# Side-chain replacements in a minibinder against an Actinoplanes protein

The target was a transcription activator effector-binding protein from Actinoplanes.

Target sequence: MIYHIEDRVLTAQDTVVSRASMPVAQLPEWIASVYAQVRHYLSDRGVRADGPPFARYALHEGVVDVEAGFPVLGSVVGNGRITASRLPGGPAAVTTHFGRYEDIGGAHEAVHDWLTERGLEHAGPHWEVYYTNPAAQPDTDTWSTDVVWPYRDAAGRRSPAGSGSRDRGEEA

Starting binder sequence: LTERELYGFAPHVEDIFYRAEQEGVENSRESIRRFVEENYPDASPDLVDALVRALDAARRLEQ

The two are predicted to dock like this:
Amino acid sequence: MIYHIEDRVLTAQDTVVSRASMPVAQLPEWIASVYAQVRHYLSDRGVRADGPPFARYALHEGVVDVEAGFPVLGSVVGNGRITASRLPGGPAAVTTHFGRYEDIGGAHEAVHDWLTERGLEHAGPHWEVYYTNPAAQPDTDTWSTDVVWPYRDAAGRRSPAGSGSRDRGEEA
Amino acid sequence: LTERELYGFAPHVEDIFYRAEQEGVENSRESIRRFVEENYPDASPDLVDALVRALDAARRLEQ
């Protein structure tokens, strides 16, 4: 499968999410209700989602950090479990996966390879944007998902002009 | 679950929940597992188990 990687500069996006850190074995029960919980929260406050649902994952040694929810316009007061958040702006590598979700790992691999070839590294966790509602689009060939990897230069250090030796407020 | 199996997991759960509602799948763990296996025949045992647990949890919240 061939993916076309777009090099974009994103605008930061305000969101409302449920956020958790858990052993990955607990994710299935957590994810089962998360979007309904966030939708209910927004509905109770008269706030409309400003676009499709998304999920932001990071897995480290069997623990998953997850944010799942919706973009919004403006700020929303949280309640502890459901909170205002932001998808970061700035440079990102983006590709679109079409079709069923079980093949999407190839999209993530293609983006990772694209970054590595260019000496670029993660600038935080990646995310997926789900443009297709299965209930409204039963034909899986029409489904689309954006895979988004924010990045920065791997050699992102400023010139080290006497690094660590600067005095007072001009030291790095 | 592996990192690769986490990719797209949330929409997998949304998809299988919708299909189970449309087909009137019974709430027994056995019926749910059979349904997941029929819809995801190439999924690993770990992914099947995760989808079964997610669907079972989602159906309980409906009640």

All structures and outcomes described here were computed predictions, unverified by measurement.

(1) In the model, Arg19Ile left the binder far worse at binding than the starting design, which remained the template (the best design so far). Binder Arg19, in helix 1, had lain near the like-charged target Arg100. Removing that charge might have relieved repulsion, yet the variant could not be reliably placed on the target. The contacts did not explain this.

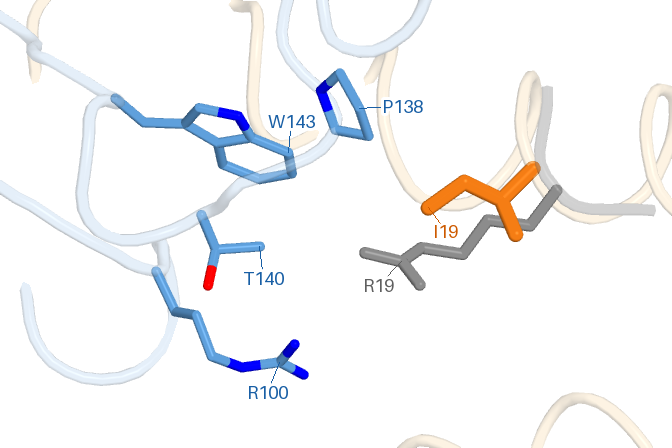
Arg19Ile overlaid on the template pose, with the old side chain gray, the new one orange, and target Arg100, Pro138, Thr140 and Trp143 blue. Only one of the repeated predictions is pictured each time, with dashes for its possible hydrogen bonds; some don't hold up in repeat predictions, and the text doesn't count them.

(2) The predicted effect of Tyr7Pro + His12Gln + Ser31Ala + Glu37Arg on affinity was strongly detrimental, and no dependable complex emerged. Tyr7, in the binder's N-terminal loop, had rested against target Gly105, His108 and His126, and binder His12 against target Tyr101 and Glu102. The other two positions, in helix 2, had made no lasting contact, so the lost rings were the likelier cause.

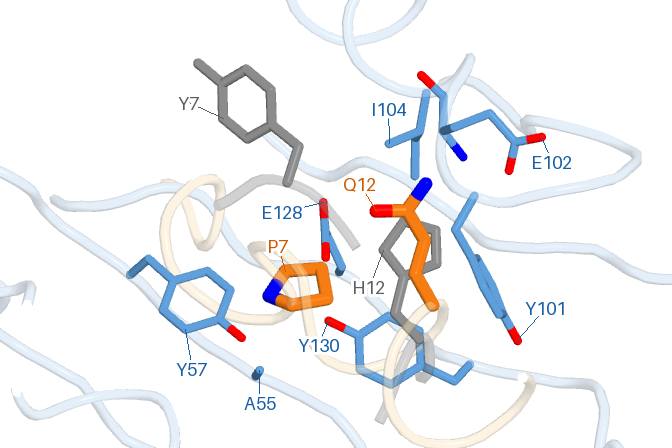
Tyr7Pro + His12Gln overlaid on the template pose, near target Tyr57, Tyr101, Glu102 and Glu128.

(3) The binder was altered by Leu6Met, and its predicted grip loosened. Leu6, in the same loop, had touched target Val24 and Leu59, whereas methionine left the binding mode uncertain. This hydrophobic patch may prefer a compact, branched side chain to a long, flexible one.

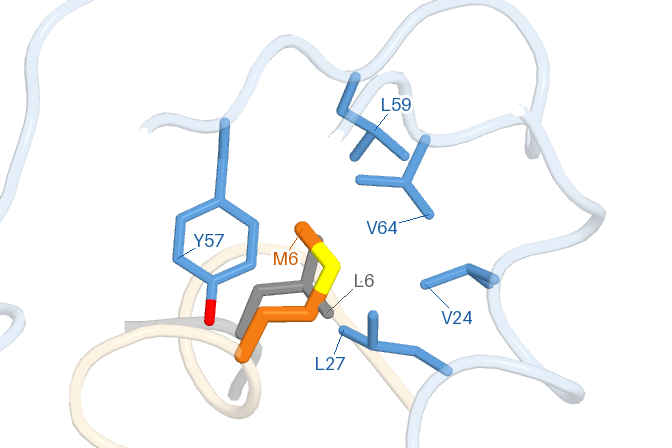
Leu6Met beside target Val24, Leu27, Tyr57 and Leu59.

(4) Leu6Val + Glu14Met + Asp15Tyr + Phe17Asn appeared to improve binding in the model, and this variant became the template. Binder Val6 kept target Val24 and Leu59 and added Leu27 and Tyr57. In helix 1, Glu14 had only grazed target Tyr35, whereas Met14 packed against it and target Pro134. Binder Tyr15 traded target Pro134 for Thr140 and retained Trp143, while position 17 had no persistent contact before or after. Exchanging two carboxylates for less polar groups plausibly suited this aromatic surface, but no replacement could be credited individually.

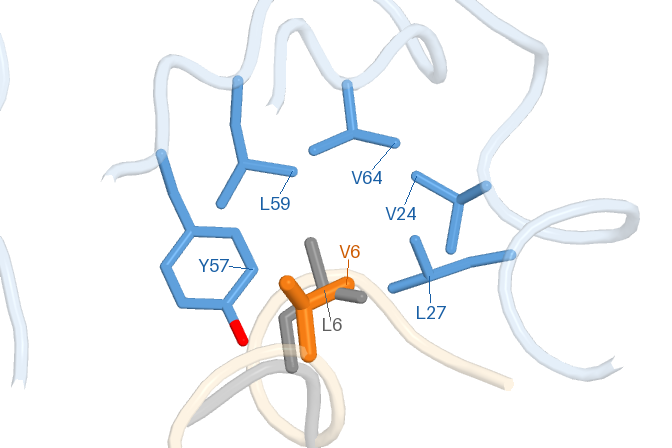
Leu6Val beside target Val24, Leu27, Tyr57 and Leu59.

(5) The expected effect of Glu3Met + Pro11Leu on affinity was detrimental. Binder Met3 still touched target Leu59 but lacked glutamate's hydrogen bond to the backbone of target Gly62. Binder Leu11 met target Trp143 in place of proline's partners, Tyr101 and Tyr130. Either loss could have been responsible.

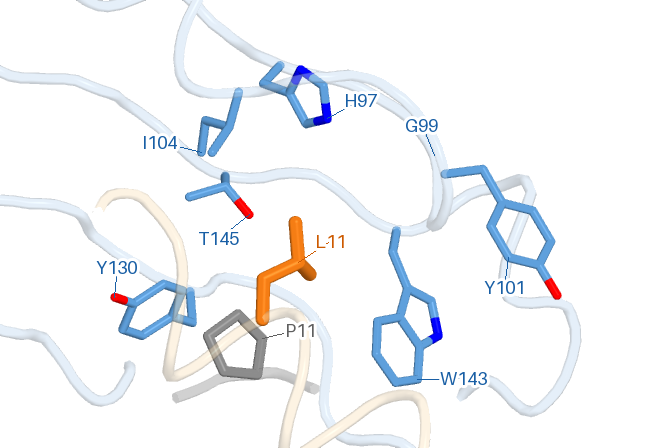
Pro11Leu among target Tyr101, Tyr130 and Trp143.

(6) Ala57Val was introduced in helix 3, and the modelled grip stayed about the same. Valine retained target Glu29 and reached target Ala32, which binder Val13 now also touched. The extra packing brought no evident benefit, and the template was unchanged.

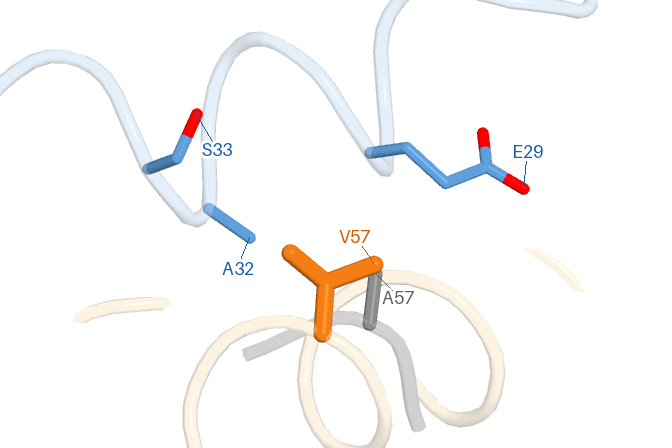
Ala57Val facing target Glu29, Ala32 and Ser33.

(7) In the model, Gly8Lys made the binder much worse at binding. The backbone of binder Gly8 had hydrogen-bonded to target Glu128. Although lysine could in principle pair with that carboxylate, no credible bound arrangement was found. A long, charged chain may have fitted poorly here, or the loop may have relied on glycine's backbone freedom.

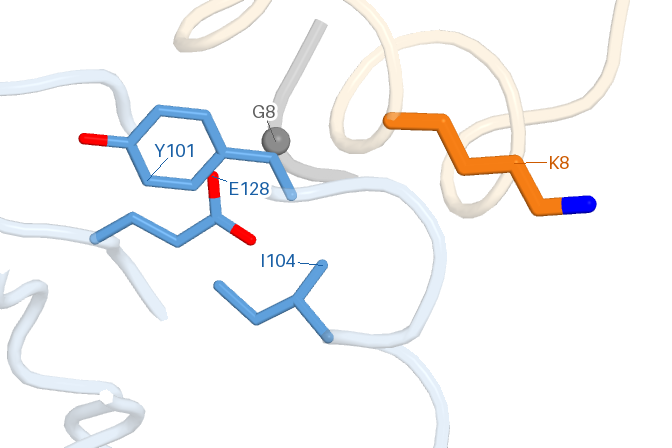
Gly8Lys overlaid on the template pose, near target Tyr101, Ile104 and Glu128.

(8) The computed effect of Tyr7Ile on affinity was severely detrimental. Binder Tyr7 had lain against target Leu59, His108 and His126, and without it the binder's placement became unreliable. Hydrophobicity alone seemed insufficient, probably because isoleucine cannot match the reach and flat face of the ring.

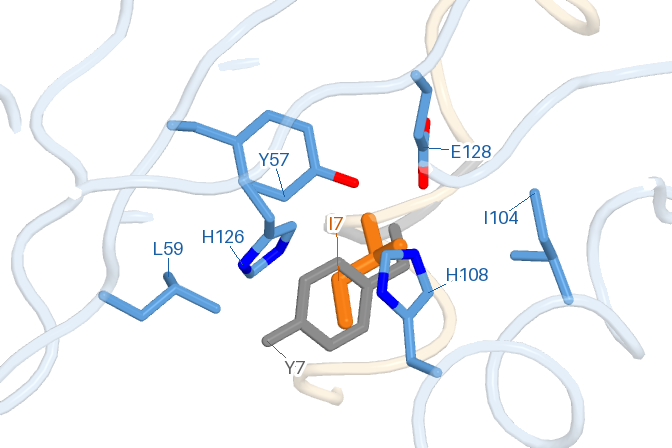
Tyr7Ile among target Tyr57, Leu59, His108 and His126.

(9) The binder received Arg4Lys + Val6Pro + Tyr7Glu + Arg53Gln, and its predicted hold weakened greatly, leaving no well-defined complex. Binder Arg4 had formed a salt bridge with target Glu109. Binder Arg53 had formed another with target Glu29 and hydrogen-bonded to the backbone of target Ala25. Losing binder Tyr7 might have sufficed, judging by variant 8, but both salt bridges and the packing of binder Val6 were also at stake.

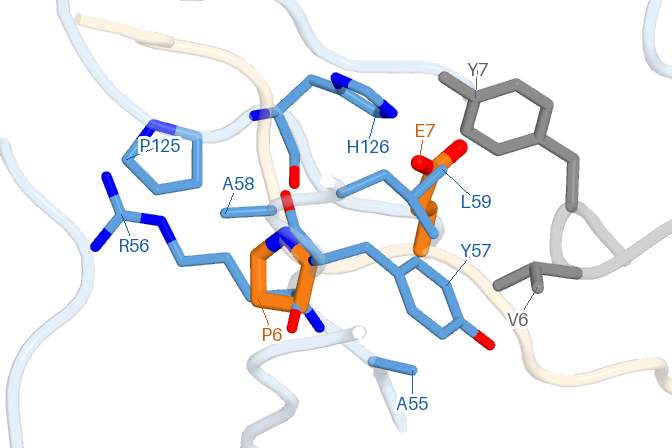
Val6Pro + Tyr7Glu overlaid on the template pose, near target Tyr57, Leu59 and His126.

(10) Gly8Phe + Arg53Val appeared to worsen binding in the model. Binder Phe8 preserved the backbone bond to target Glu128 and lodged among target residues including Tyr101, Ile104, Tyr130 and Trp143. Binder Val53 stayed against target Pro28 and Glu29 but lost arginine's salt bridge and hydrogen bond, and binder Glu3 lost its bond to target Gly62. These polar losses, or strain in the loop, may have outweighed the added packing.

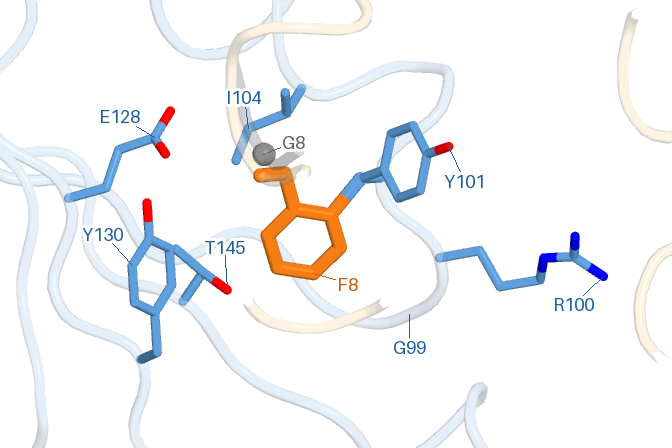
Gly8Phe among target Tyr101, Ile104, Glu128 and Tyr130.

(11) Essentially no effect on affinity was predicted for Ala50Asp + Leu61Tyr, and neither was kept. Binder Asp50 touched target Pro28 as alanine had. Binder Tyr61 retained target Ser33, reached Gln37 and hydrogen-bonded to His40. Such a bond may gain little over one to water, and binder Arg53 meanwhile lost contact with target Pro28.

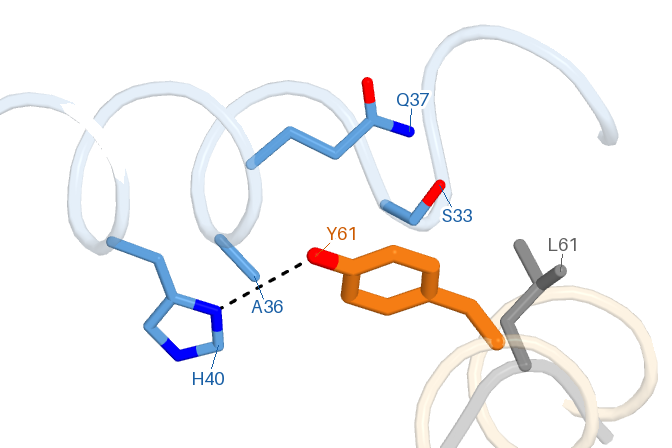
Leu61Tyr alongside target Ser33, Gln37 and His40.

(12) The binder was altered by Ala10Leu, which loosened its modelled grip. Leucine met the same target residues as alanine: Ile31, Tyr35 and Tyr130. Binder Gly8 gained a backbone bond to target Tyr57, but binder Leu1 and Val6 left target Leu27, and binder Glu3 lost its bond to target Gly62. The added bulk probably displaced the loop.

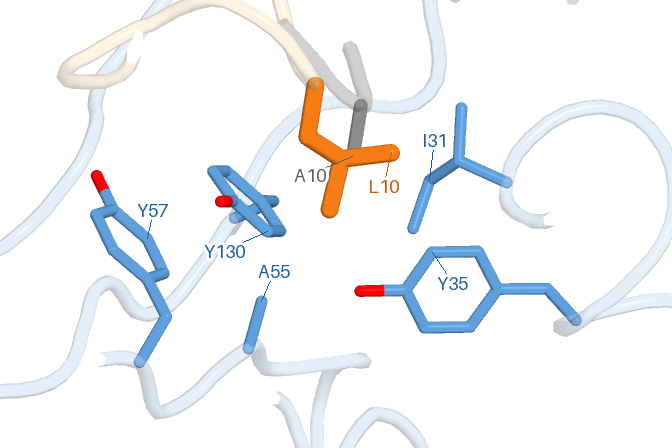
Ala10Leu against target Ile31, Tyr35 and Tyr130.

(13) In the model, Leu1Met + Ala57Val left the binder better at binding, and both entered the template. Binder Met1 kept target Val24 and Leu27 and extended to Pro28, while binder Val57 again added target Ala32. Because Ala57Val alone had been neutral, the gain probably came from Met1, by itself or together with Val57.

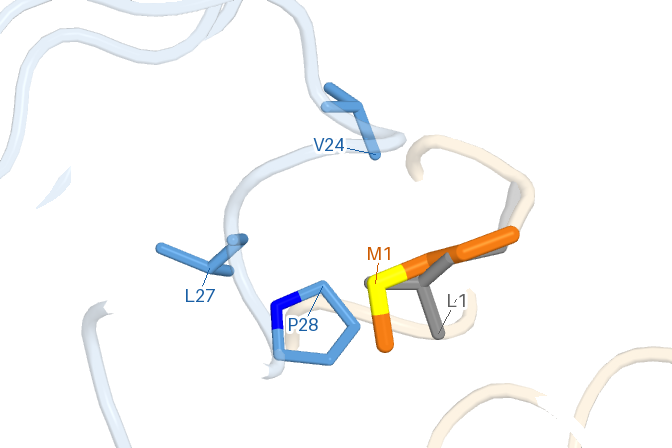
Leu1Met beside target Val24, Leu27 and Pro28.

(14) The predicted effect of Met1Arg + Val6Thr + Tyr7Phe + Leu61Ile on affinity was highly detrimental, and the binder's position could no longer be trusted. Binder positions 1 and 6, which had covered target Val24 and Leu27, became charged and polar, respectively. Binder Phe7 lacked the hydroxyl that had presumably formed a hydrogen bond to target His126, and binder Leu61 had touched target Ser33. Polarity at the hydrophobic patch was a plausible cause, though it was not isolated.

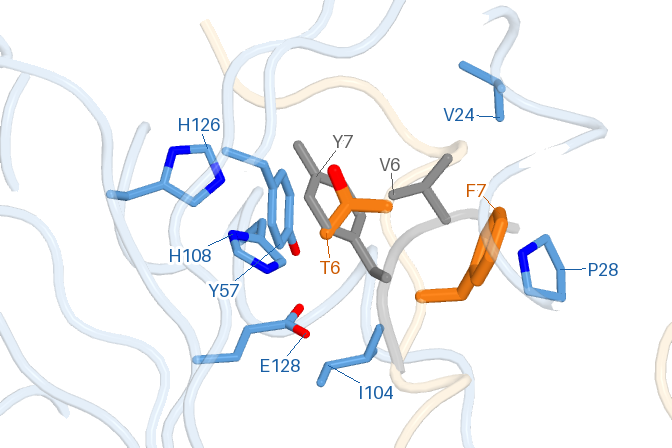
Val6Thr + Tyr7Phe overlaid on the template pose, near target Val24, Tyr57, His108 and His126.

(15) Pro11Met was introduced, and the predicted grip tightened greatly, making this variant the template. Proline had touched target Tyr101 and Tyr130, whereas methionine spanned target Tyr130, Thr132, Trp143 and Ser144. Leucine in variant 5 had reached Trp143 but lost Tyr130, suggesting that an unbranched chain was better able to engage both rings. Binder Tyr7 gained target Ile104 and Gly105 and left His126, so that hydrogen bond appeared dispensable.

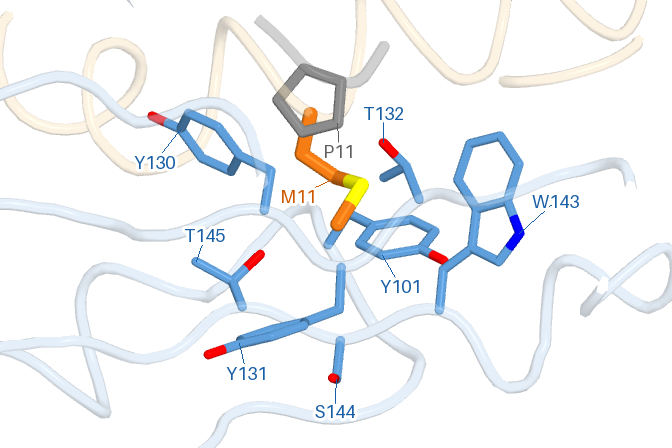
Pro11Met among target Tyr130, Thr132, Trp143 and Ser144.

(16) Val13Leu left modelled binding about the same and was not retained. Both side chains contacted target Ile31 and Ala32, so the larger one found no new partner. Binder Tyr7 regained contact with target His126, while binder Ala10 lost target Ile31.

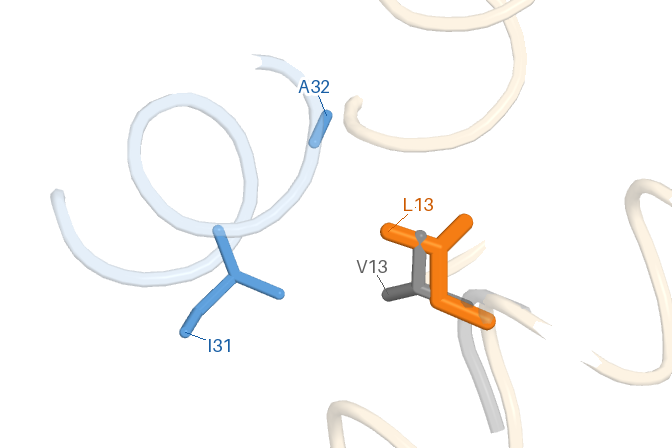
Val13Leu facing target Ile31 and Ala32.

The best design overall was variant 15, predicted to bind far better than the starting design through a confidently modelled interface. It carried Leu1Met + Leu6Val + Pro11Met + Glu14Met + Asp15Tyr + Phe17Asn + Ala57Val.

Final binder sequence: MTEREVYGFAMHVMYINYRAEQEGVENSRESIRRFVEENYPDASPDLVDALVRALDVARRLEQ

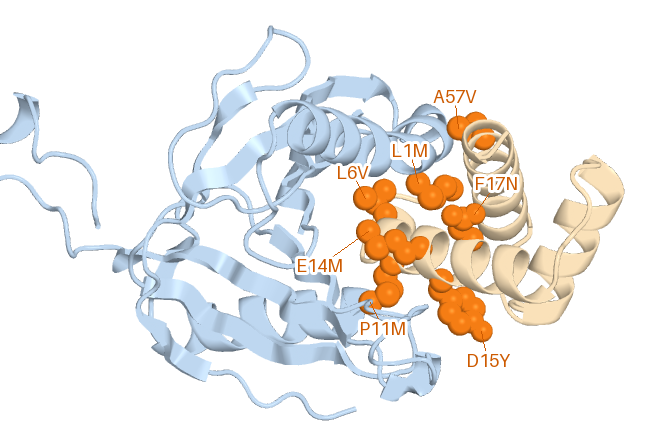
The final complex, with the target pale blue, the binder pale orange, and side chains differing from the start as orange spheres.

The predictions favored a binder loop with hydrophobic Met1 and compact Val6 over target Val24 and Leu27, tyrosine at position 7 against target Leu59 and His108, and Gly8 bonding through its backbone to target Glu128. In helix 1, they favored a small Ala10 and, most clearly, a flexible Met11 spanning target Tyr130 and Trp143. Nonpolar or aromatic side chains at binder positions 9, 13, 14, 15 and 18 completed that face. Polar anchors came from binder Glu3 to the target backbone, binder Arg4 to target Asp103 and Glu109, and binder Arg53 to target Glu29, although these were only ever replaced alongside other residues.

The predictions disfavored methionine at binder position 6, loss of Tyr7, lysine at 8, added bulk at 10 and, for unexplained reasons, isoleucine at 19. Polar side chains at 1 and 6 were suspect, while enlarging residues 13, 50, 57 and 61 offered little without other changes.